The target was a HEAT repeat-containing protein from Pseudomonas. Its site lay across several helices, where a largely hydrophobic patch adjoined a histidine, an arginine and a row of aspartates.

Target sequence: MMNYQAPQPYNKRALEKAFASRDVKSICEALVSVALNDPDWRWAQSKCLEFLRNESPDVRGLAATCLGHIARIHRQLDKEKVLIALREHLDDNIISGQIADALDDIDMFLR

The binder was a nanobody, which began as: QVQLQESGGGLVQPGGSLRLSCAASGFTLSSFIMSWVRQAPGEGREWVSDIYFFVSITFYADSVKGRFTIARDNVKNTLYLLMDSLKSDDTAVYYCARRRSLAPDDLEAYRHWGQGTQVTVSS

Modelled complex:
Amino acid sequence: MMNYQAPQPYNKRALEKAFASRDVKSICEALVSVALNDPDWRWAQSKCLEFLRNESPDVRGLAATCLGHIARIHRQLDKEKVLIALREHLDDNIISGQIADALDDIDMFLR
Amino acid sequence: QVQLQESGGGLVQPGGSLRLSCAASGFTLSSFIMSWVRQAPGEGREWVSDIYFFVSITFYADSVKGRFTIARDNVKNTLYLLMDSLKSDDTAVYYCARRRSLAPDDLEAYRHWGQGTQVTVSS
Repeated sequence: MMNYQAPQPYNKRALEKAFASRDVKSICEALVSVALNDPDWRWAQSKCLEFLRNESPDVRGLAATCLGHIARIHRQLDKEKVLIALREHLDDNIISGQIADALDDIDMFLR
Repeated sequence: QVQLQESGGGLVQPGGSLRLSCAASGFTLSSFIMSWVRQAPGEGREWVSDIYFFVSITFYADSVKGRFTIARDNVKNTLYLLMDSLKSDDTAVYYCARRRSLAPDDLEAYRHWGQGTQVTVSS
């Protein structure tokens, strides 16, 4: 059996501190943690949507990837809202791969 | 054209070390999740390690934790797997692959595969 392990979950307080920081690595680690581990998909979705507009392309790309994670793990998100947000970035050449992957995940898991 | 080419495999003694390389062309590794996956003779594929290349977040299968290290070189557009303390159970063809967001054991998780490089651990 494949033995995949996600990073250890942050507690909610630690996640909020990381999201309030200006440190790209901290934000990205928090995004991955919330998307993979947090049972509250609505909160995870809201953070990914917020950071999809971040000035750093690393943060934006990861936020898009994490929306795909939420679709895969929870088989639920605000599909129409998320699709609109992702499609706003179709011309973003830096993160186009992550946008395409997220759109494919949503199509696959949220039929 | 997206291509992945693995190298660095070979025959080693138990306890030995190897470094595998995966050279990417046709895309930039920094935008993707990259994986090492292995397949022993007559067995299915076994996920080994992931890297979220753009942020250097890494994950390992329990069978290799503490012995294997996934690494990247953005300048060379190359992924590495540093293997230490090799055991006979590590004998397999090792592939690098570009992974989508899907679970590592899902065939749909991997869009592009290399040709593989053989690692043989034998006394």

Every structure and outcome described here came from computational prediction, not from measurement. Residues are numbered sequentially along each chain, not by an antibody scheme.

In the starting model, the binder's CDR2 loop covered target C28, V32, L62 and H69, CDR1 met target G97 and Q98, and CDR3 reached target R72, D104 and D105. Each variant carried one or more swaps in the best binder so far, called the reference.

Adding S101H to the binder made no appreciable difference to predicted binding. In CDR3, the serine had hydrogen-bonded to target D105 and, through its backbone, to target R72. Histidine kept the first bond and lay against target H69, but lost the second, while binder F32 left target G97. Gains and losses may have cancelled, and serine stayed.

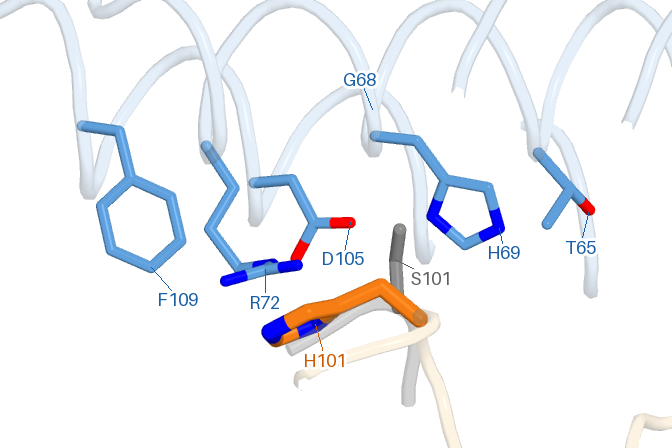
S101H near target H69, R72 and D105, with the old side chain in gray, the new one in orange and target residues in blue. Only one of the repeated predictions is pictured each time, with dashes for its possible hydrogen bonds; the text goes by what most predictions agree on, which may be fewer bonds.

The A103Q variant was predicted to bind about as tightly as the reference. Glutamine rested against target R72, which this CDR3 alanine had only grazed. The added contact brought no evident benefit, and the swap was not kept.

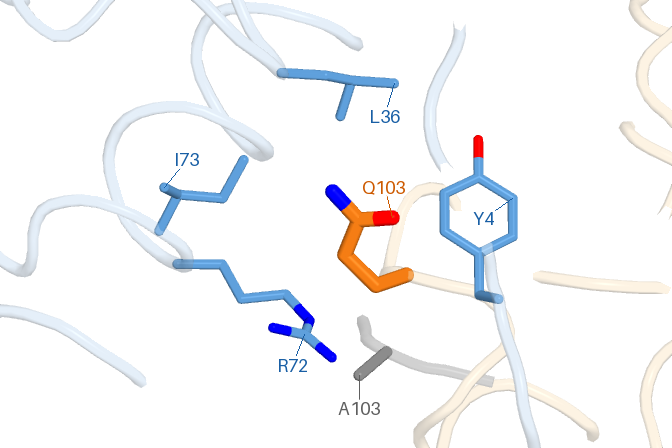
A103Q near target L36, R72 and I73.

Y52R made computed binding weaker. The CDR2 tyrosine had lain against target L62 and H69 and hydrogen-bonded to the histidine. With arginine, the binder could not be placed reliably, perhaps because a flexible, charged chain was a poor substitute for a ring on this partly nonpolar surface.

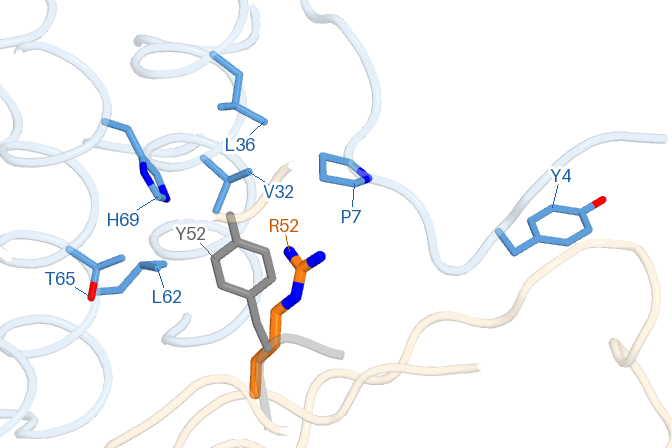
Y52R near target V32, L62 and H69.

For the V55I variant, predicted affinity rose. Both side chains sat against target C28 from CDR2, so no new partner explained the gain, although isoleucine's extra carbon may have filled the space more snugly. This variant became the reference.

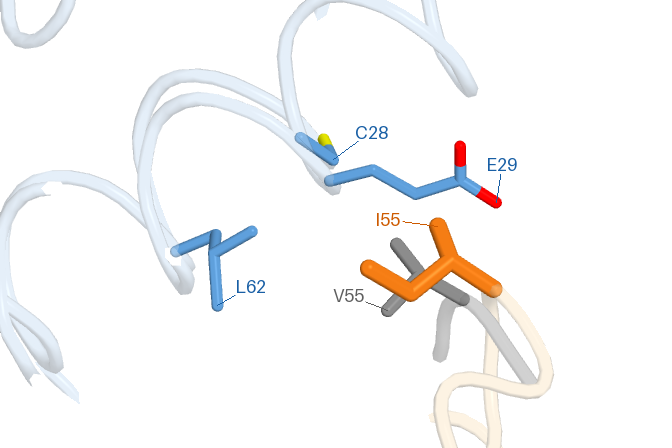
V55I near target C28, E29 and L62.

Adding S31T, R100N and L102Q together was expected to weaken binding. In CDR1, position 31 lost its backbone hydrogen bond to target Q98. In CDR3, position 100 gave up a positive charge near target D101 and D104, and Q102 set a polar amide against hydrophobic target M108 and F109. Any of these could have outweighed a new contact between binder F53 and target T65.

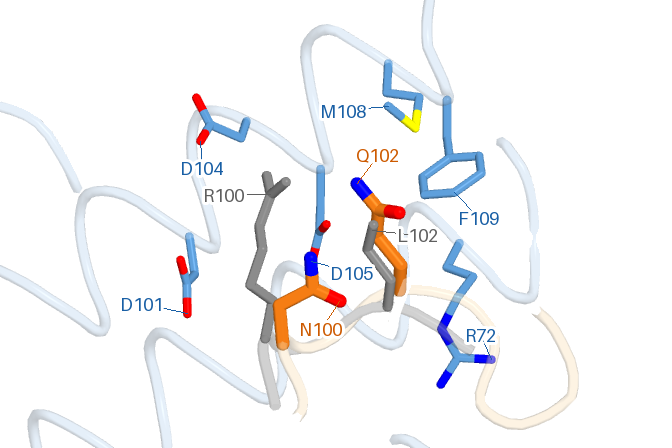
L102Q and R100N near target D101, D104, M108 and F109.

The variant with F59Y, D105I and L107F was predicted to bind less tightly than the reference. Binder F59 had covered target Q5, A6 and P7, while binder D105 and L107 only brushed target M2. The new complex was too uncertain to show which swap was responsible.

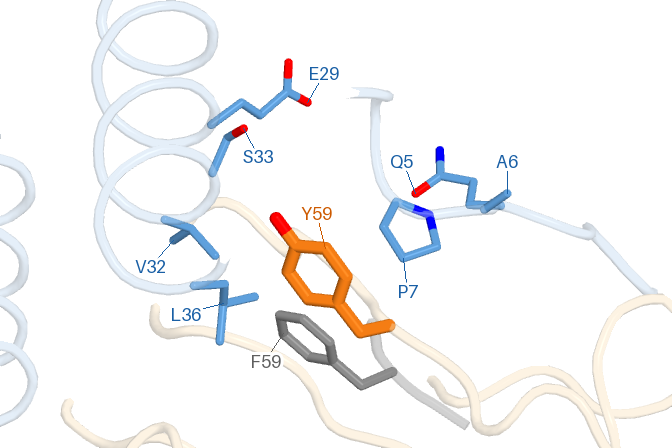
F59Y near target Q5, A6 and P7.

L29I, Y52I and F54L together made modelled binding weaker. Binder L29 had no lasting partner, F54 had leaned on target D58, and Y52 had touched target V32 and L62 while bonding to H69. No dependable arrangement emerged. Isoleucine could not supply the tyrosine's hydrogen bond, which made it a suspect, though this variant did not isolate it.

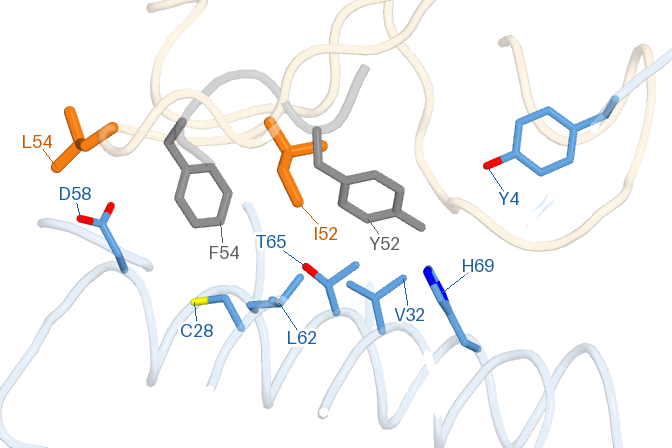
Y52I and F54L near target V32, D58, L62 and H69.

For the A103Y variant, computed affinity fell. Alanine had only skimmed target R72, and with tyrosine the binder's placement became uncertain. Since glutamine had been tolerated here, the difficulty may have been the rigid bulk of the ring.

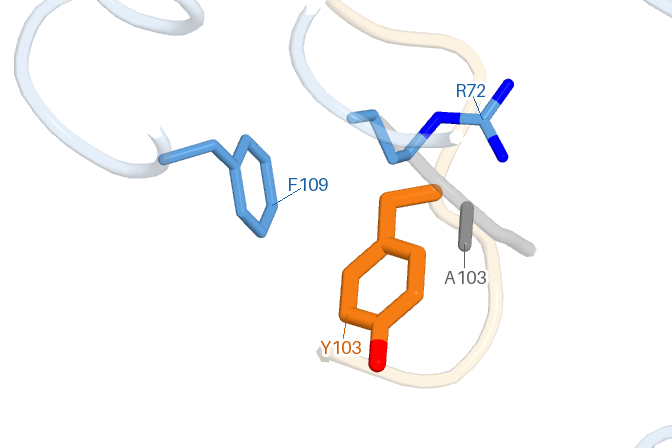
A103Y laid onto the earlier design's pose, near target R72 and F109.

Adding S30R, F54L and L102F tightened predicted binding. In CDR1, arginine formed a salt bridge with target D58, where serine had made no regular contact. L54 lay against that same aspartate, as phenylalanine had, while F102 gave up target M108 and F109 and merely grazed R72. Binder I55 also gained target K25 and E29. The salt bridge was a plausible but unproven source of the gain, and all three swaps passed into the reference.

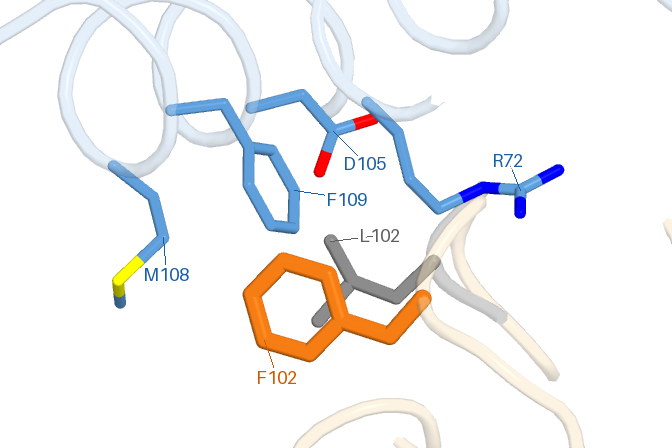
L102F near target R72, M108 and F109.

The variant with S31G, S101D and P104E was predicted to bind far more tightly than the reference. Binder S101 had by now only a light touch on the target, whereas aspartate hydrogen-bonded to target H69 and formed a salt bridge with R72, despite the like charge of target D105 nearby. G31 preserved the backbone bond to target Q98, which needed no side chain, and E104 abandoned proline's contacts with target M2 and Y4. All three swaps were carried forward, their separate contributions unresolved.

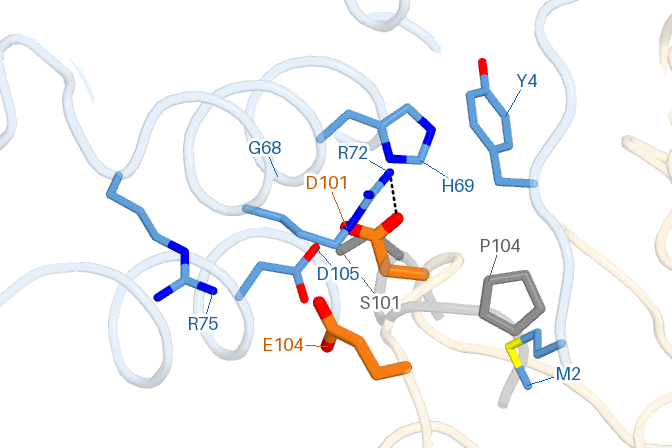
S101D and P104E near target M2, Y4, H69, R72 and D105.

L54W, I57N and R111Y made computed binding much weaker. Binder L54 had touched target C28 and D58, I57 had covered target V32, and R111 in CDR3 had formed salt bridges with target D101 and D104. The variant gave no trustworthy structure, leaving crowding, lost hydrophobic contact and lost charge all as possible causes.

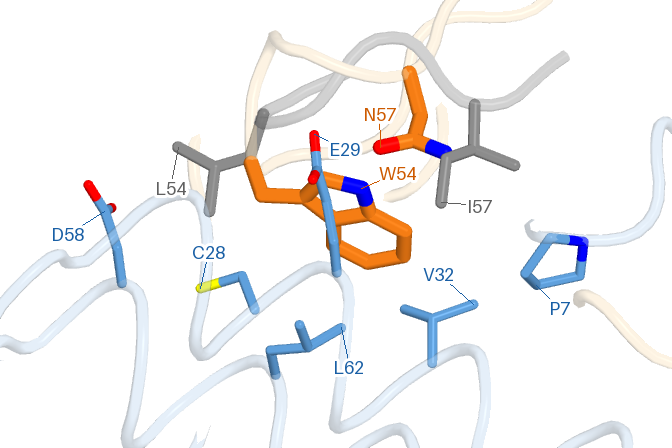
L54W and I57N near target C28, V32 and D58.

For the R111N variant, predicted affinity dropped. Asparagine managed a hydrogen bond to target D101, but the salt bridges to target D101 and D104 disappeared. This acidic stretch apparently preferred a long, positive side chain to a short, neutral one.

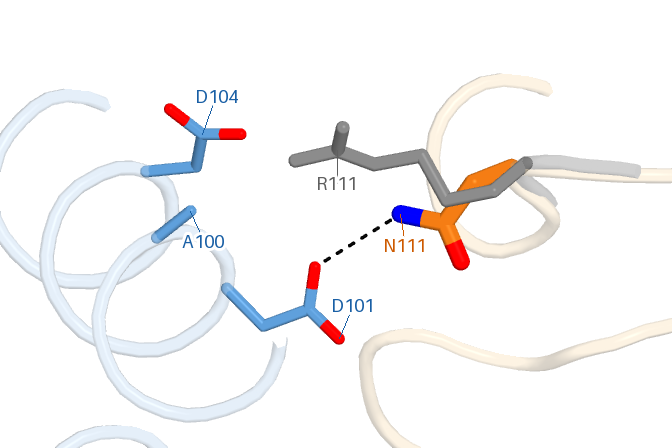
R111N near target D101 and D104.

Adding I33N, Y52L and L54N was expected to weaken binding greatly. Position 33 remained at the margin near target T65, but L52 held none of the tyrosine's contacts, and N54 lost target C28 and scarcely reached D58. The binder shifted, drawing its I55 off target E29 and its I57 off target V32. New contacts elsewhere did not appear to compensate for the loosened CDR2.

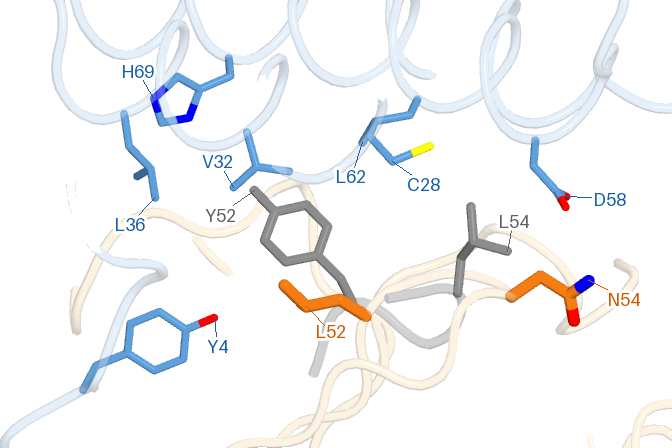
Y52L and L54N near target C28, V32, D58 and H69.

The Y52I variant was predicted to bind far less tightly than the reference. Isoleucine lost target L62 and H69, hydrogen bond included, and only brushed V32. The binder moved, and its I57 also left target V32. Hydrophobicity alone thus seemed insufficient at position 52, where tyrosine offered reach, a flat ring and a hydroxyl.

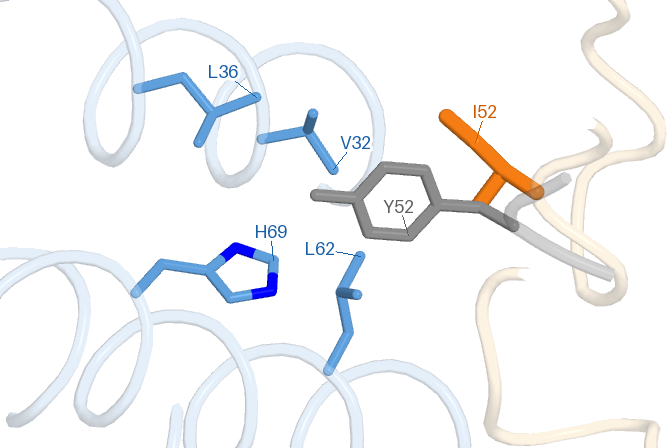
Y52I near target V32, L36, L62 and H69.

F59W, F102W and A103E made modelled binding much weaker. Binder F59 had rested on target Q5, A6 and P7, F102 had by now settled against target Y4, L36 and H69, and A103 had no consistent partner. The larger rings may have fitted poorly, or the added charge may have been unwelcome, but the model was too uncertain to tell.

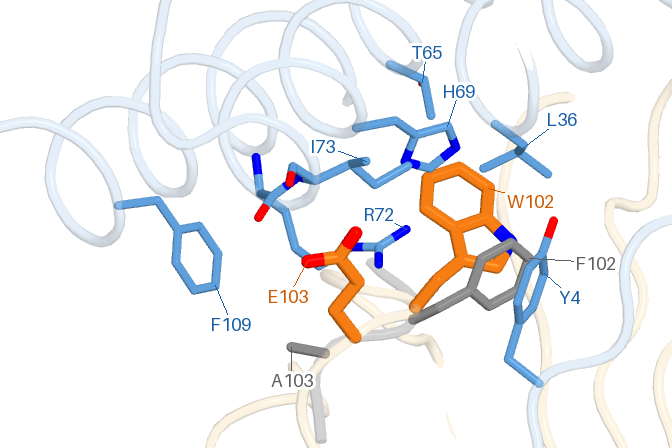
F102W and A103E laid onto the earlier design's pose, near target Y4, L36, H69 and R72.

For the R99T variant, computed affinity fell sharply. Neither side chain at this CDR3 position made sustained contact with the target. Yet the binder shifted, its Y52 and D101 both lost their hydrogen bonds to target H69, and its I57 left target V32. The arginine may have acted indirectly, holding the loops in their binding shape.

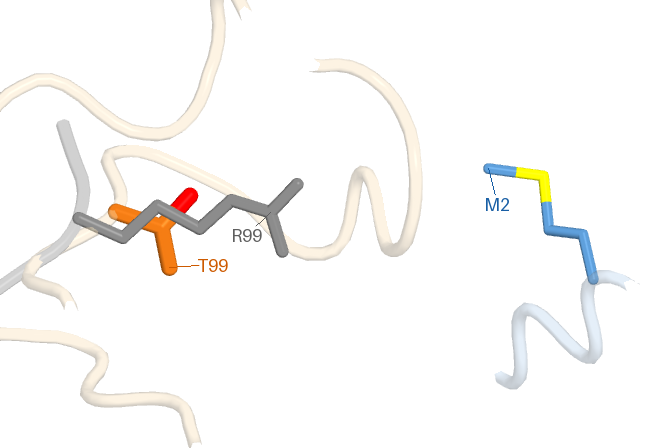
R99T shown with target M2.

Introducing D101S into the binder weakened predicted binding. The restored serine lost the hydrogen bond to target H69 and the salt bridge to R72. This reversal isolated one of three earlier swaps, and suggested that the aspartate's attractions outweighed any repulsion from target D105.

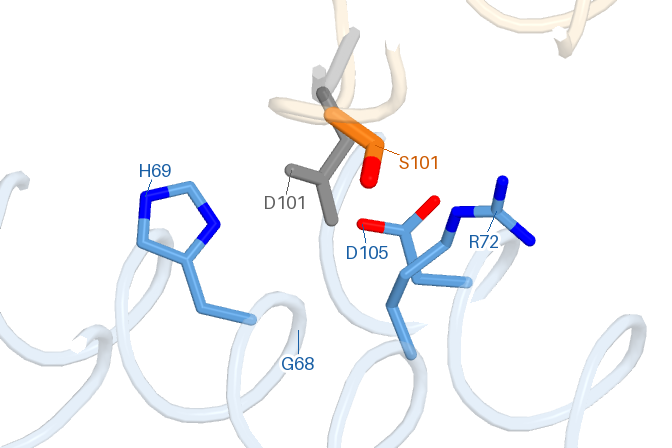
D101S near target H69, R72 and D105.

The F102L variant was predicted to bind more tightly than the reference, and replaced it. Leucine kept target L36 but gave up the ring's contacts with Y4 and H69, while binder I55 regained target K25. The smaller side chain may have let the binder seat more comfortably. The result also hinted that L102F had earlier been carried along by its companion swaps.

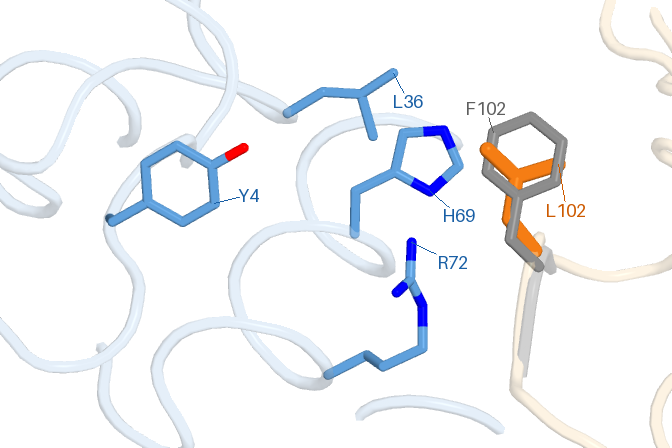
F102L near target Y4, L36 and H69.

Y52I, repeated on this new reference, made computed binding much weaker. Tyrosine's contacts with target V32, L62 and H69 vanished, and isoleucine found no stable partner. The binder again shifted, its I57 leaving target V32 and its L54 leaving target C28. The dependence on tyrosine therefore held with either residue at position 102.

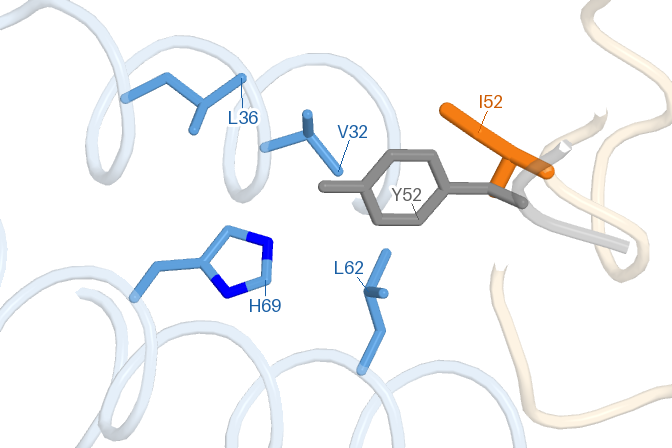
Y52I beside target V32, L62 and H69.

The best design overall was the F102L variant, predicted to bind far more tightly than the starting nanobody. It carried S30R, S31G, F54L, V55I, S101D and P104E, with position 102 back at its original leucine.

Final sequence: QVQLQESGGGLVQPGGSLRLSCAASGFTLRGFIMSWVRQAPGEGREWVSDIYFLISITFYADSVKGRFTIARDNVKNTLYLLMDSLKSDDTAVYYCARRRDLAEDDLEAYRHWGQGTQVTVSS

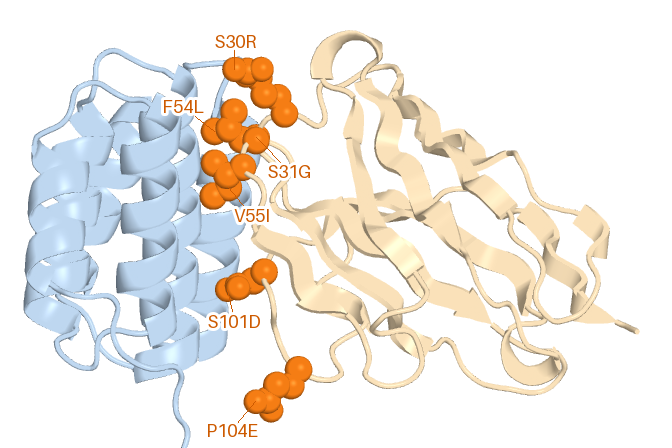
The whole final complex, with the target in pale blue, the binder in pale orange and side chains that differ from the start as orange spheres.

The predictions favored a binder anchored around target H69, with tyrosine at binder position 52 bonding to it while covering target V32 and L62, and aspartate at binder position 101 engaging both it and target R72. Around this center they favored aliphatic side chains: binder L54, I55 and I57 over the patch containing target C28 and V32, and binder L102 against target L36. Arginines suited the acidic margins, where binder R30 paired with target D58, and binder R98, R100 and R111 with the row of target D101, D104 and D105, although of these only R111 was tested alone. Binder position 31 held target Q98 through its backbone.

The predictions disfavored replacing binder Y52, neutralizing binder D101 or R111, and placing bulky rings at positions 102 and 103. They also favored keeping binder R99, which appeared to support the interface without any lasting contact of its own.